Mutating an antibody Fv against a regulator of ribonuclease activity B domain

The target was the regulator of ribonuclease activity B domain-containing protein from Planctomycetia.

Target sequence: MSHDFPNDENGNVLRSLIERGDLLTEPREINYHFIFPTRSQAVGFIEILTETQWRLELFWYDERQLWQVTVVQHMIPDHSAITDLENRLVDMAHPLDGTADGWGCFAVKP

Starting Fv, numbered sequentially along each chain: VH: EVKLEESGGGLVQPGRSMKLSCVASGFTSSSYLANWVRQSPEKGLEWIAQILTEPNNYETYYSDSVKGRFTISRDDSKSSVYLQMKNLRSEDMGIYYCTWESSSSSNWGQGTSVTVSS VL: DVVMTQTPLSLPVSLGDQASISCRSSQSSGLSRNISNLHWYLQKPGQSPKLLIHRASNLASGVPDRFSGSGSGTDFTLKISRVEAEDLGVYFCSQTLDYPYTFGGGTKLELK

In silico complex, binder last:
């Protein structure tokens, strides 16, 4: 039995979760990563997200030499919901020279 | 093996100057944010200063208690961070740690003692 | 400045007990209350602090899985599922979102 996700990067991640035994029926934390050249820009992104229910992290990413903000959403993984939020976050990050650096979550096995 | 060696502490009279040094090895220290943190019985752990990396133009930040008196600097070719302390006060005494921070680590030295005594 | 308040100040335990240490941050700047830039350190006698947990819940390298961290915003908890002798010492939380970075006053984990 296959799950028919779009042929894109987000669909590939969801197919990988299924291959690892995840039924995609349990909520978990979905982590969206955004990178910024300066700390001030990363803090500006955080300020746009003030009053949201999303959990946020800020740190210096030494391997990339960039500031990272991680946005955490607790949900059952859904291709359209993840892609929609990712795109909205990209639009918010872009004026601050921020770019998406992927998303992920742990597999949840029944 | 990660090693951090602070040096330069000791006894100093109020109003005088002292320079602390910290040499890092066992990791790519030029990629890390560097801090000085001091510890005293009265105030516990107190962050003092930070210097960012070359991509961040080596920007510096200071606690208000030391701003204008202390200067943090780094020399990436020597894997070193420094703290120049001027006009020392009794409230500056304590153990001074260099720290090197990244996304998943915070490396601390063993500390160097600064005693300010009249 | 963000004030980090730890409770309890002293936590007497027997080996094998569960232990729970709390850290609460003040709301100093108006940034998001759901930020998890909170870290935990253990300082053993005569040693410098060692990182145990970074960003609320991530174990540092080499830290055994009997340690766990949770929380977000202003309320954070460190738990030890089964206390061992090597876990004794003073635990500190710290925040790294606002300058100046600030530390809690410490919680001493000690034998009864």
């Amino acid at each position: 039995m296959s799950h028919d996700f779009p042929n894109d990067e987000n669909g590939n991640v969801l197919r990988s979760l299924i291959e690892r035994g995840d039924l995609l029926t349990e909520p978990r934390e979905i982590n969206y990563h955004f990178i910024f050249p300066t700390r001030s820009q990363a803090v500006g992104f955080i300020e746009i997200l003030t009053e949201t229910q999303w959990r946020l992290e800020l740190f210096w990413y030494d391997e990339r030499q960039l500031w990272q903000v991680t946005v955490v959403q607790h949900m059952i993984p859904d291709h359209s919901a993840i892609t929609d939020l990712e795109n909205r976050l990209v639009d918010m990050a872009h004026p601050l020279d921020g770019t998406a650096d992927g998303w992920g979550c742990f597999a949840v096995k029944p | 093996e990660v090693k951090l060696e602070e040096s330069g502490g000791g006894l100093v009279q109020p109003g005088r100057s002292m320079k602390l040094s910290c040499v890092a090895s066992g990791f790519t220290s030029s990629s890390y944010l560097a801090n000085w943190v001091r510890q005293s019985p009265e105030k516990g752990l107190e962050w003092i200063a930070q210097i960012l990396t070359e991509p961040n133009n080596y920007e510096t930040y200071y606690s208000d208690s030391v701003k204008g008196r202390f200067t943090i600097s780094r020399d990436d070719s020597k894997s070193s961070v420094y703290l120049q302390m001027k006009n020392l006060r009794s409230e500056d005494m304590g153990i001074y740690y260099c720290t090197w921070e990244s996304s998943s680590s915070s490396n601390w030295g063993q500390g160097t003692s600064v005693t300010v005594s009249s | 400045d963000v004030v980090m308040t730890q409770t309890p100040l002293s936590l007497p335990v027997s080996l094998g007990d569960q232990a729970s240490i709390s850290c609460r941050s003040s709301q100093s700047s108006g940034l998001s209350r759901n930020i998890s830039n909170l870290h935990w350190y253990l300082q053993k006698p005569g040693q410098s602090p060692k990182l145990l947990i970074h960003r609320a819940s991530n174990l540092a390298s080499g830290v055994p899985d009997r340690f766990s961290g949770s929380g977000s915003g202003t309320d954070f908890t460190l738990k030890i599922s089964r206390v061992e002798a090597e876990d004794l010492g003073v635990y500190f939380c710290s925040q790294t979102l606002d300058y100046p970075y600030t530390f809690g006053g410490g919680t001493k984990l000690e034998l009864k």

All structures and changes in binding described here were computed, not measured.

1. The first variant carried heavy Tyr32Glu/Asn56Tyr. In the starting Fv, the initial parent sequence, Tyr32 of CDR-H1 rested against target Asp62, while Asn56 of CDR-H2 touched target Trp60 and hydrogen-bonded to target Trp67. The variant ranked far lower and could not be placed reliably on the target. A glutamate beside Asp62 may have been repelled, or the tyrosine may have crowded the tryptophans.

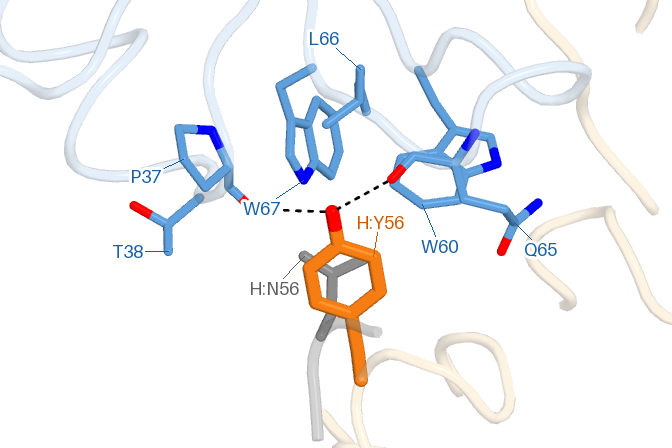
Heavy Asn56Tyr, with the old side chain in gray, the new one in orange and target residues, including Trp60 and Trp67, in blue. Here and below, any dashes link polar atoms that lie close in one sampled model; the text counts only contacts that most of the models share.

2. Heavy Leu33Lys was combined with light Gly30Asn/Asp98Glu. Leu33 lay against target Trp60 and Trp67, Gly30 grazed target Thr50, and Asp98 had no consistent partner. This variant was far inferior by the score, and its binding mode was uncertain. Forcing a charge into a hydrophobic contact with two indole rings seemed the likeliest cost, although the light mutations could have contributed.

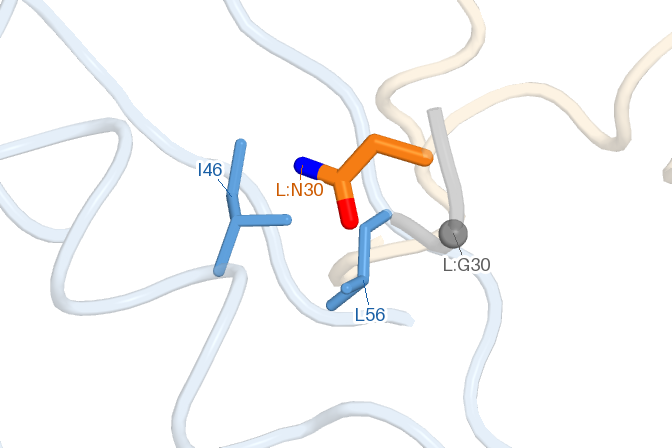
Light Gly30Asn, overlaid on the parent's pose, with target Ile46 and Leu56.

3. Heavy Asn56Asp came with light Asn58Lys. The heavy asparagine contacted target Trp60 and Trp67, whereas the light one, in CDR-L2, made no lasting contact. The pair ranked far higher and became the parent sequence. Asp56 kept the hydrogen bond to target Trp67, met target Thr38 and bonded to the backbone of target Arg39, while Lys58 formed a salt bridge with target Glu57. Heavy Leu52, Pro55 and Ser102 also gained interactions with target Arg39, Trp60 and Asp62, respectively. A carboxylate suits the exposed backbone amides at the start of a helix, where Arg39 sat, but either mutation could have supplied most of the gain.

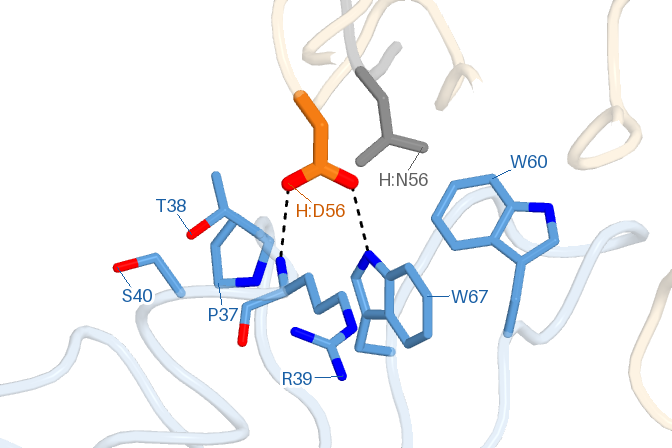
Heavy Asn56Asp with target Thr38, Arg39, Trp60 and Trp67.

4. Heavy Thr28Lys was joined by light Ile35Val/Leu59Arg. Of the original residues only Ile35, in CDR-L1, reached the target, at Leu56. The variant ranked about level with the parent sequence and was not kept. Val35 preserved that contact and neither basic residue found a partner, which suggested that the interface had hardly changed, although heavy Ser31 now touched target Asp62.

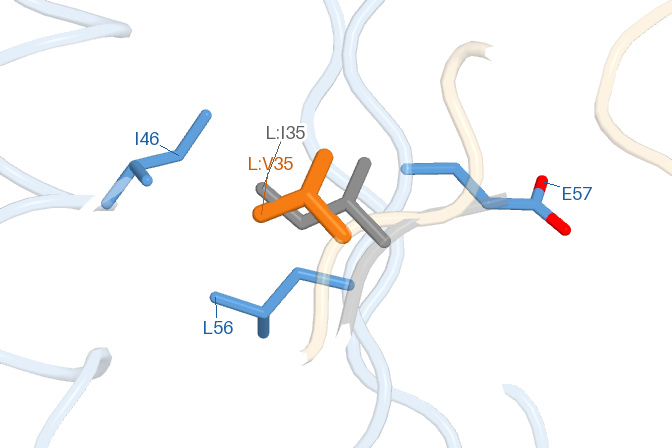
Light Ile35Val with target Ile46, Leu56 and Glu57.

5. Heavy Thr53Leu/Asp56Ile/Ser102Asn altered CDR-H2 and CDR-H3. Thr53 leaned on target Trp60, Asp56 bonded to target Arg39 and Trp67, and Ser102 bonded to target Asp62. The result was expected to be a much weaker binder, and no dependable model of the complex emerged. An isoleucine side chain cannot make the aspartate's hydrogen bonds, a plausible cause that could not be separated from the other mutations.

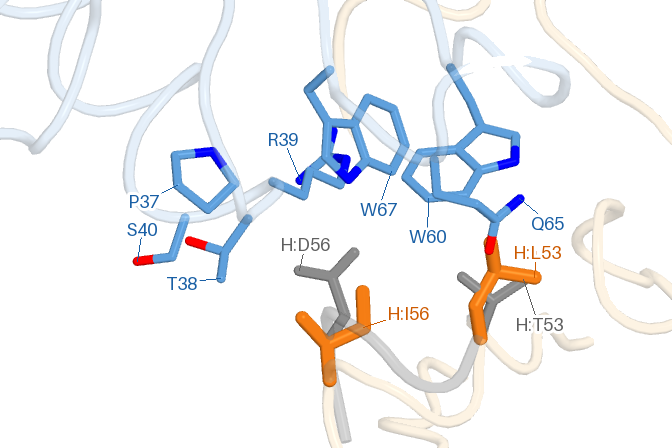
Heavy Thr53Leu/Asp56Ile, overlaid on the parent's pose, with target Arg39, Trp60 and Trp67.

6. Heavy Ser104Asn and light Gly30Leu/Tyr101Phe changed positions in CDR-H3, CDR-L1 and CDR-L3 that had no persistent contact in the parent sequence. The variant was superior by the score, and all three mutations were carried forward. Leu30 now lay against target Thr50, while Asn104 and Phe101 stayed out of contact and heavy Ser102 lost its hydrogen bond to target Asp62. The added nonpolar contact was the most visible explanation, but effects on loop shape remained possible.

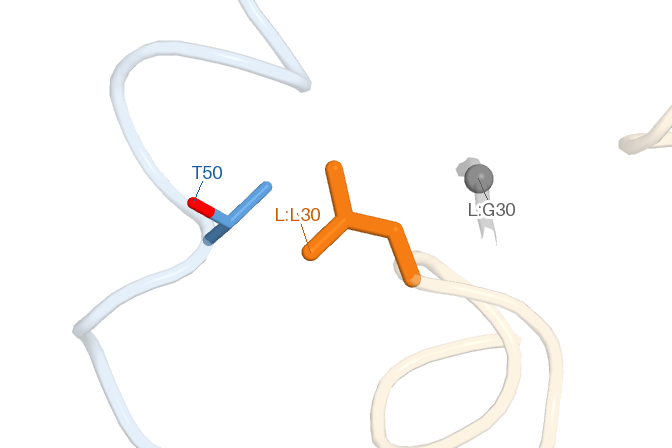
Light Gly30Leu with target Thr50.

7. Heavy Asp56Pro was paired with light Tyr99Phe. Both old residues engaged target Arg39, the aspartate by bonding to its backbone and the CDR-L3 tyrosine by lying against it. The variant ranked far worse. The modelled Fv adopted a different orientation, with Pro56 on target Leu56 and Phe99 on target Arg55. Losing the aspartate's hydrogen bonds, perhaps with proline distorting the loop, may have undermined the original arrangement.

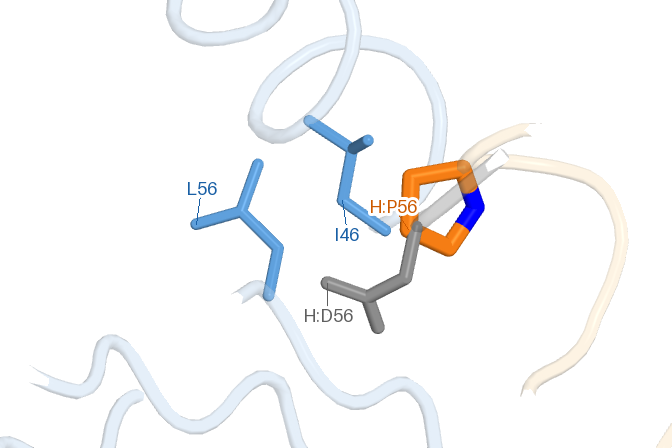
Heavy Asp56Pro, with the parent overlaid on the variant's pose, near target Ile46 and Leu56.

8. Heavy Leu52Phe/Glu101Leu was tried with light Tyr99Phe. Leu52 contacted target Arg39 and Trp67, Glu101 skimmed target Trp60, and Tyr99 rested on target Arg39. The combination was expected to hurt binding greatly. Phe52 and Leu101 kept the same partners, while Phe99 only brushed Arg39. That loosening hinted at a role for the tyrosine hydroxyl, but the contacts did not explain so large a drop.

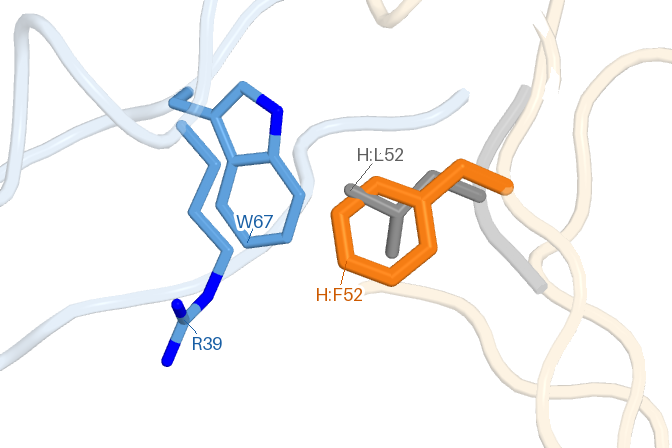
Heavy Leu52Phe with target Arg39 and Trp67.

9. Heavy Ser31Tyr accompanied light Asn34Ile/Tyr99Asp. The Ser31 backbone bonded to target Trp60 and Gln65, Asn34 bonded to the target backbone at Thr52 and Leu56, and Tyr99 met target Arg39. The variant ranked far lower. Tyr31 kept its backbone bonds, but Ile34 merely touched Leu56, and Asp99 left Arg39 despite their opposite charges. These light-chain losses probably outweighed new hydrogen bonds elsewhere to target Asp62 and Thr50.

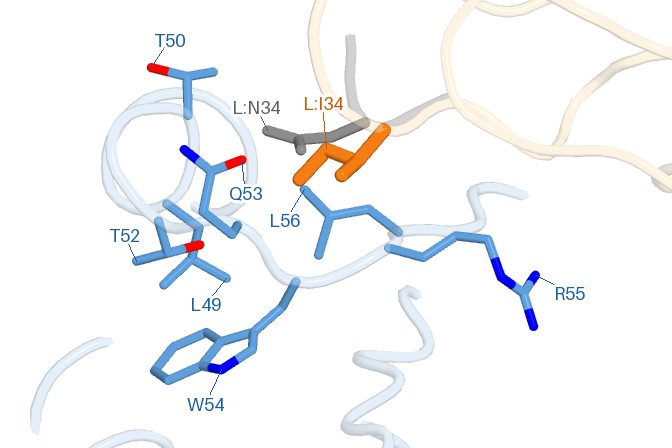
Light Asn34Ile with target Thr50, Thr52 and Leu56.

10. Heavy Pro55Ile/Asp56Asn was combined with light Tyr99Arg. Pro55 sat against target Trp60, Asp56 engaged target Thr38, Arg39 and Trp67, and Tyr99 also touched Arg39. The variant was far inferior by the score and had no well-defined placement. Because the starting Fv had docked with Asn56, that reversion seemed insufficient as an explanation. Repulsion between light Arg99 and target Arg39, or loss of the proline's rigidity, may have added to it.

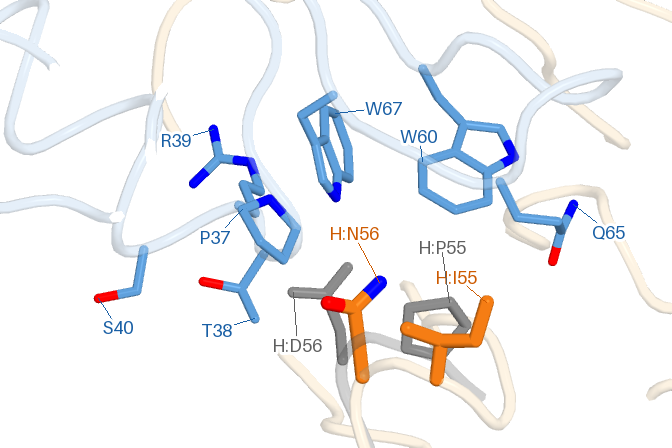
Heavy Pro55Ile/Asp56Asn, overlaid on the parent's pose, with target Arg39, Trp60 and Trp67.

11. Heavy Thr28Lys returned, now with light Ser36Asn. Thr28 had no regular partner, whereas Ser36 hydrogen-bonded to target Arg55 and paired backbone to backbone with target Leu56. This variant ranked worse. Asn36 retained the backbone pairing and still touched Arg55, but no longer bonded to it. Since Lys28 made no contact and had been part of the neutral fourth variant, that missing bond was the likelier cause.

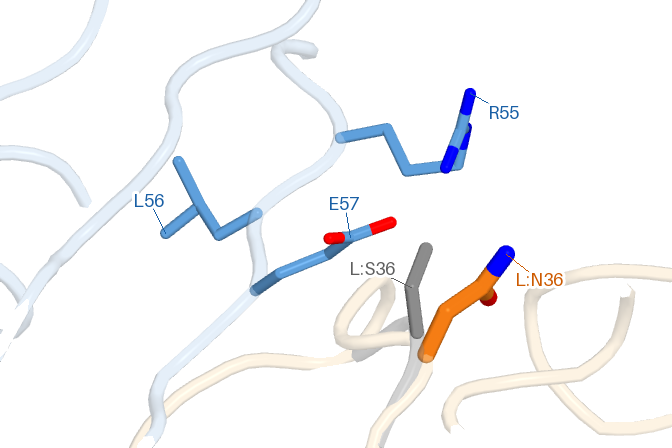
Light Ser36Asn with target Arg55, Leu56 and Glu57.

12. Heavy Tyr32Phe/Leu33Ser changed neighbors in CDR-H1, the first touching target Asp62 and the second target Trp60 and Trp67. The variant was expected to be a much weaker binder. Phe32 held its contact, but Ser33 reached neither tryptophan, and new bonds from light Arg33 to the target backbone did not compensate. Together with the earlier lysine, this suggested that heavy position 33 needed nonpolar bulk.

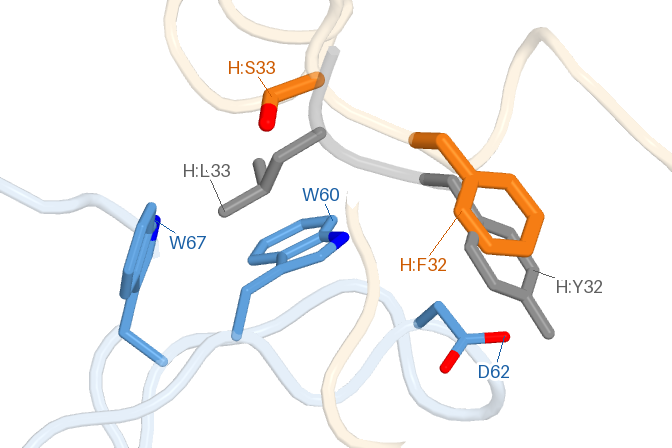
Heavy Tyr32Phe/Leu33Ser with target Trp60, Asp62 and Trp67.

13. Light Leu31Glu/Ile35Leu/Ser36Arg lay wholly in CDR-L1. Leu31 contacted target Ile46, Ile35 grazed target Leu56, and Ser36 bonded to target Arg55 and Leu56. The variant ranked lower. Leu35 settled against Leu56, but Glu31 lost Ile46, and Arg36, while keeping the backbone bond, put a positive charge beside target Arg55 in place of a hydrogen bond. Both the lost hydrophobic contact and the repulsion could have mattered.

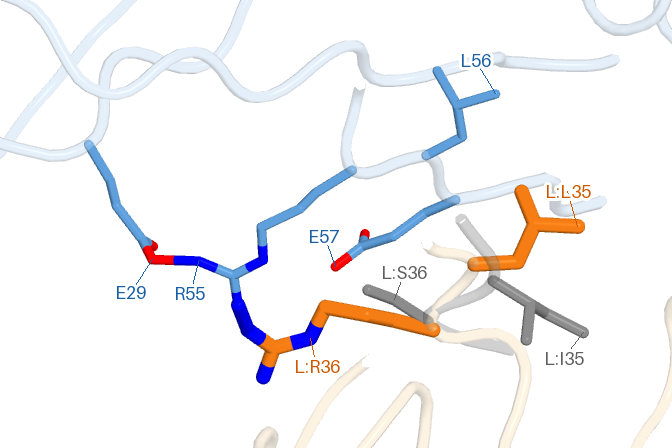
Light Ile35Leu/Ser36Arg with target Arg55, Leu56 and Glu57.

14. Light Asn37Ala/Leu97Ala shortened two residues that lay against target Leu58. Asn37 also bonded to that residue's backbone, and the Leu97 backbone bonded to target Arg39. The mutations were expected to hurt binding. Ala37 lost contact and Ala97 scarcely reached Arg39. The bond from light Ser36 to target Arg55 and the bridge from light Lys58 to target Glu57 also disappeared, so the larger side chains may have helped seat their neighbors.

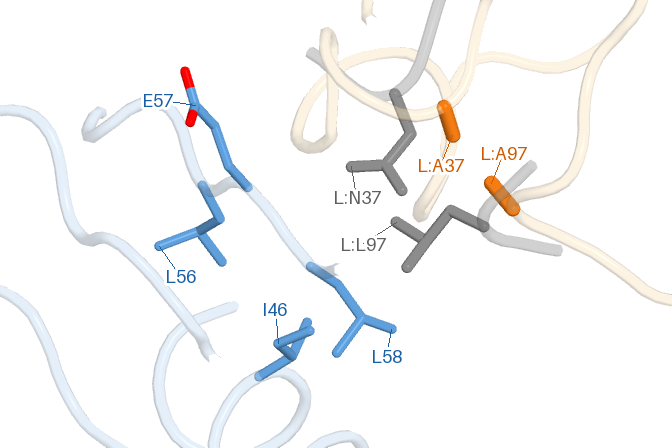
Light Asn37Ala/Leu97Ala with target Leu56, Glu57 and Leu58.

15. Light Ser36Asn/Lys58Tyr replaced the serine bonded to target Arg55 and the lysine paired with target Glu57. The variant was inferior by the score. Asn36 again lacked the bond to Arg55, and Tyr58 offered Glu57 a hydrogen bond instead of a salt bridge. Ser36Asn had already accompanied a similar decline, so any separate cost of losing the lysine was unclear.

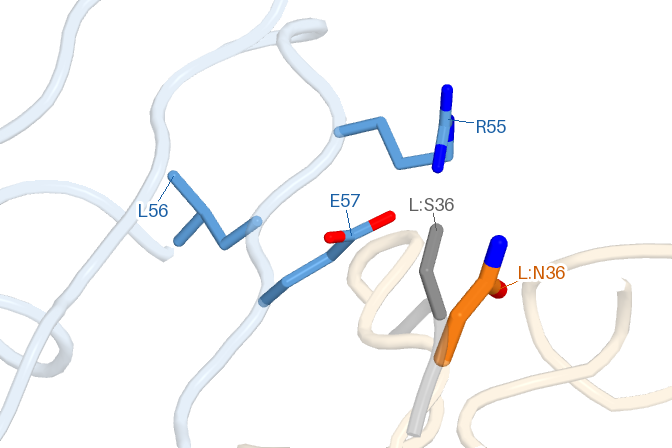
Light Ser36Asn alongside target Arg55, Leu56 and Glu57.

16. Heavy Ser31Asn was tried together with light Ser36Asn/Lys58Tyr. In the parent sequence, Ser31 bonded through its backbone to target Trp60 and Gln65, while Ser36 and Lys58 engaged target Arg55 and Glu57, respectively. The variant ranked worse. Asn31 added a hydrogen bond to Gln65 and touched target Asp62, but Asn36 missed the Arg55 bond and Tyr58 hardly met Glu57. The heavy-chain gains apparently did not offset the light-chain losses.

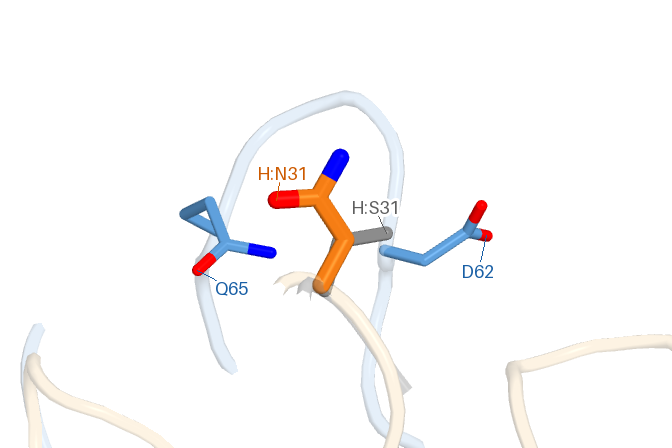
Heavy Ser31Asn with target Asp62 and Gln65.

The best design was the sixth variant, which carried heavy Asn56Asp/Ser104Asn and light Gly30Leu/Asn58Lys/Tyr101Phe. It ranked far higher than the starting Fv, and its interface was predicted with moderate confidence.

Final Fv: VH: EVKLEESGGGLVQPGRSMKLSCVASGFTSSSYLANWVRQSPEKGLEWIAQILTEPDNYETYYSDSVKGRFTISRDDSKSSVYLQMKNLRSEDMGIYYCTWESSNSSNWGQGTSVTVSS VL: DVVMTQTPLSLPVSLGDQASISCRSSQSSLLSRNISNLHWYLQKPGQSPKLLIHRASKLASGVPDRFSGSGSGTDFTLKISRVEAEDLGVYFCSQTLDYPFTFGGGTKLELK

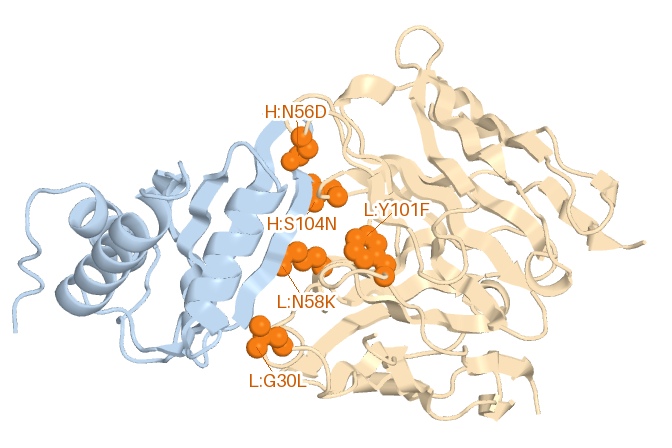
The final complex, with the target in pale blue, the Fv in pale orange and the side chains that differ from the start as orange spheres.

Overall, the predictions favored a binder that followed the target strand from Arg55 to Trp60, bonding to its backbone through light Asn34, Ser36 and Asn37 and heavy Ser103. Small polar residues suited these positions, with serine apparently preferred to asparagine or arginine at light 36. Basic side chains, light Arg55 and Lys58, matched target Glu57, and leucines at light 30, 31 and 97 covered target Thr50, Ile46 and Leu58, respectively.

Around target Trp60 and Trp67, the predictions favored nonpolar contact from heavy Leu33, Leu52 and Pro55. They also favored an aspartate at heavy 56, linking target Trp67 to the Arg39 backbone, and a tyrosine at light 99 against that arginine. They argued against polar or charged residues at heavy 33, against replacing heavy Asp56 or light Tyr99, and against placing like charges beside target Arg39, Arg55 or Asp62. Every variant combined mutations, so these preferences remained inferences, best supported where several variants agreed.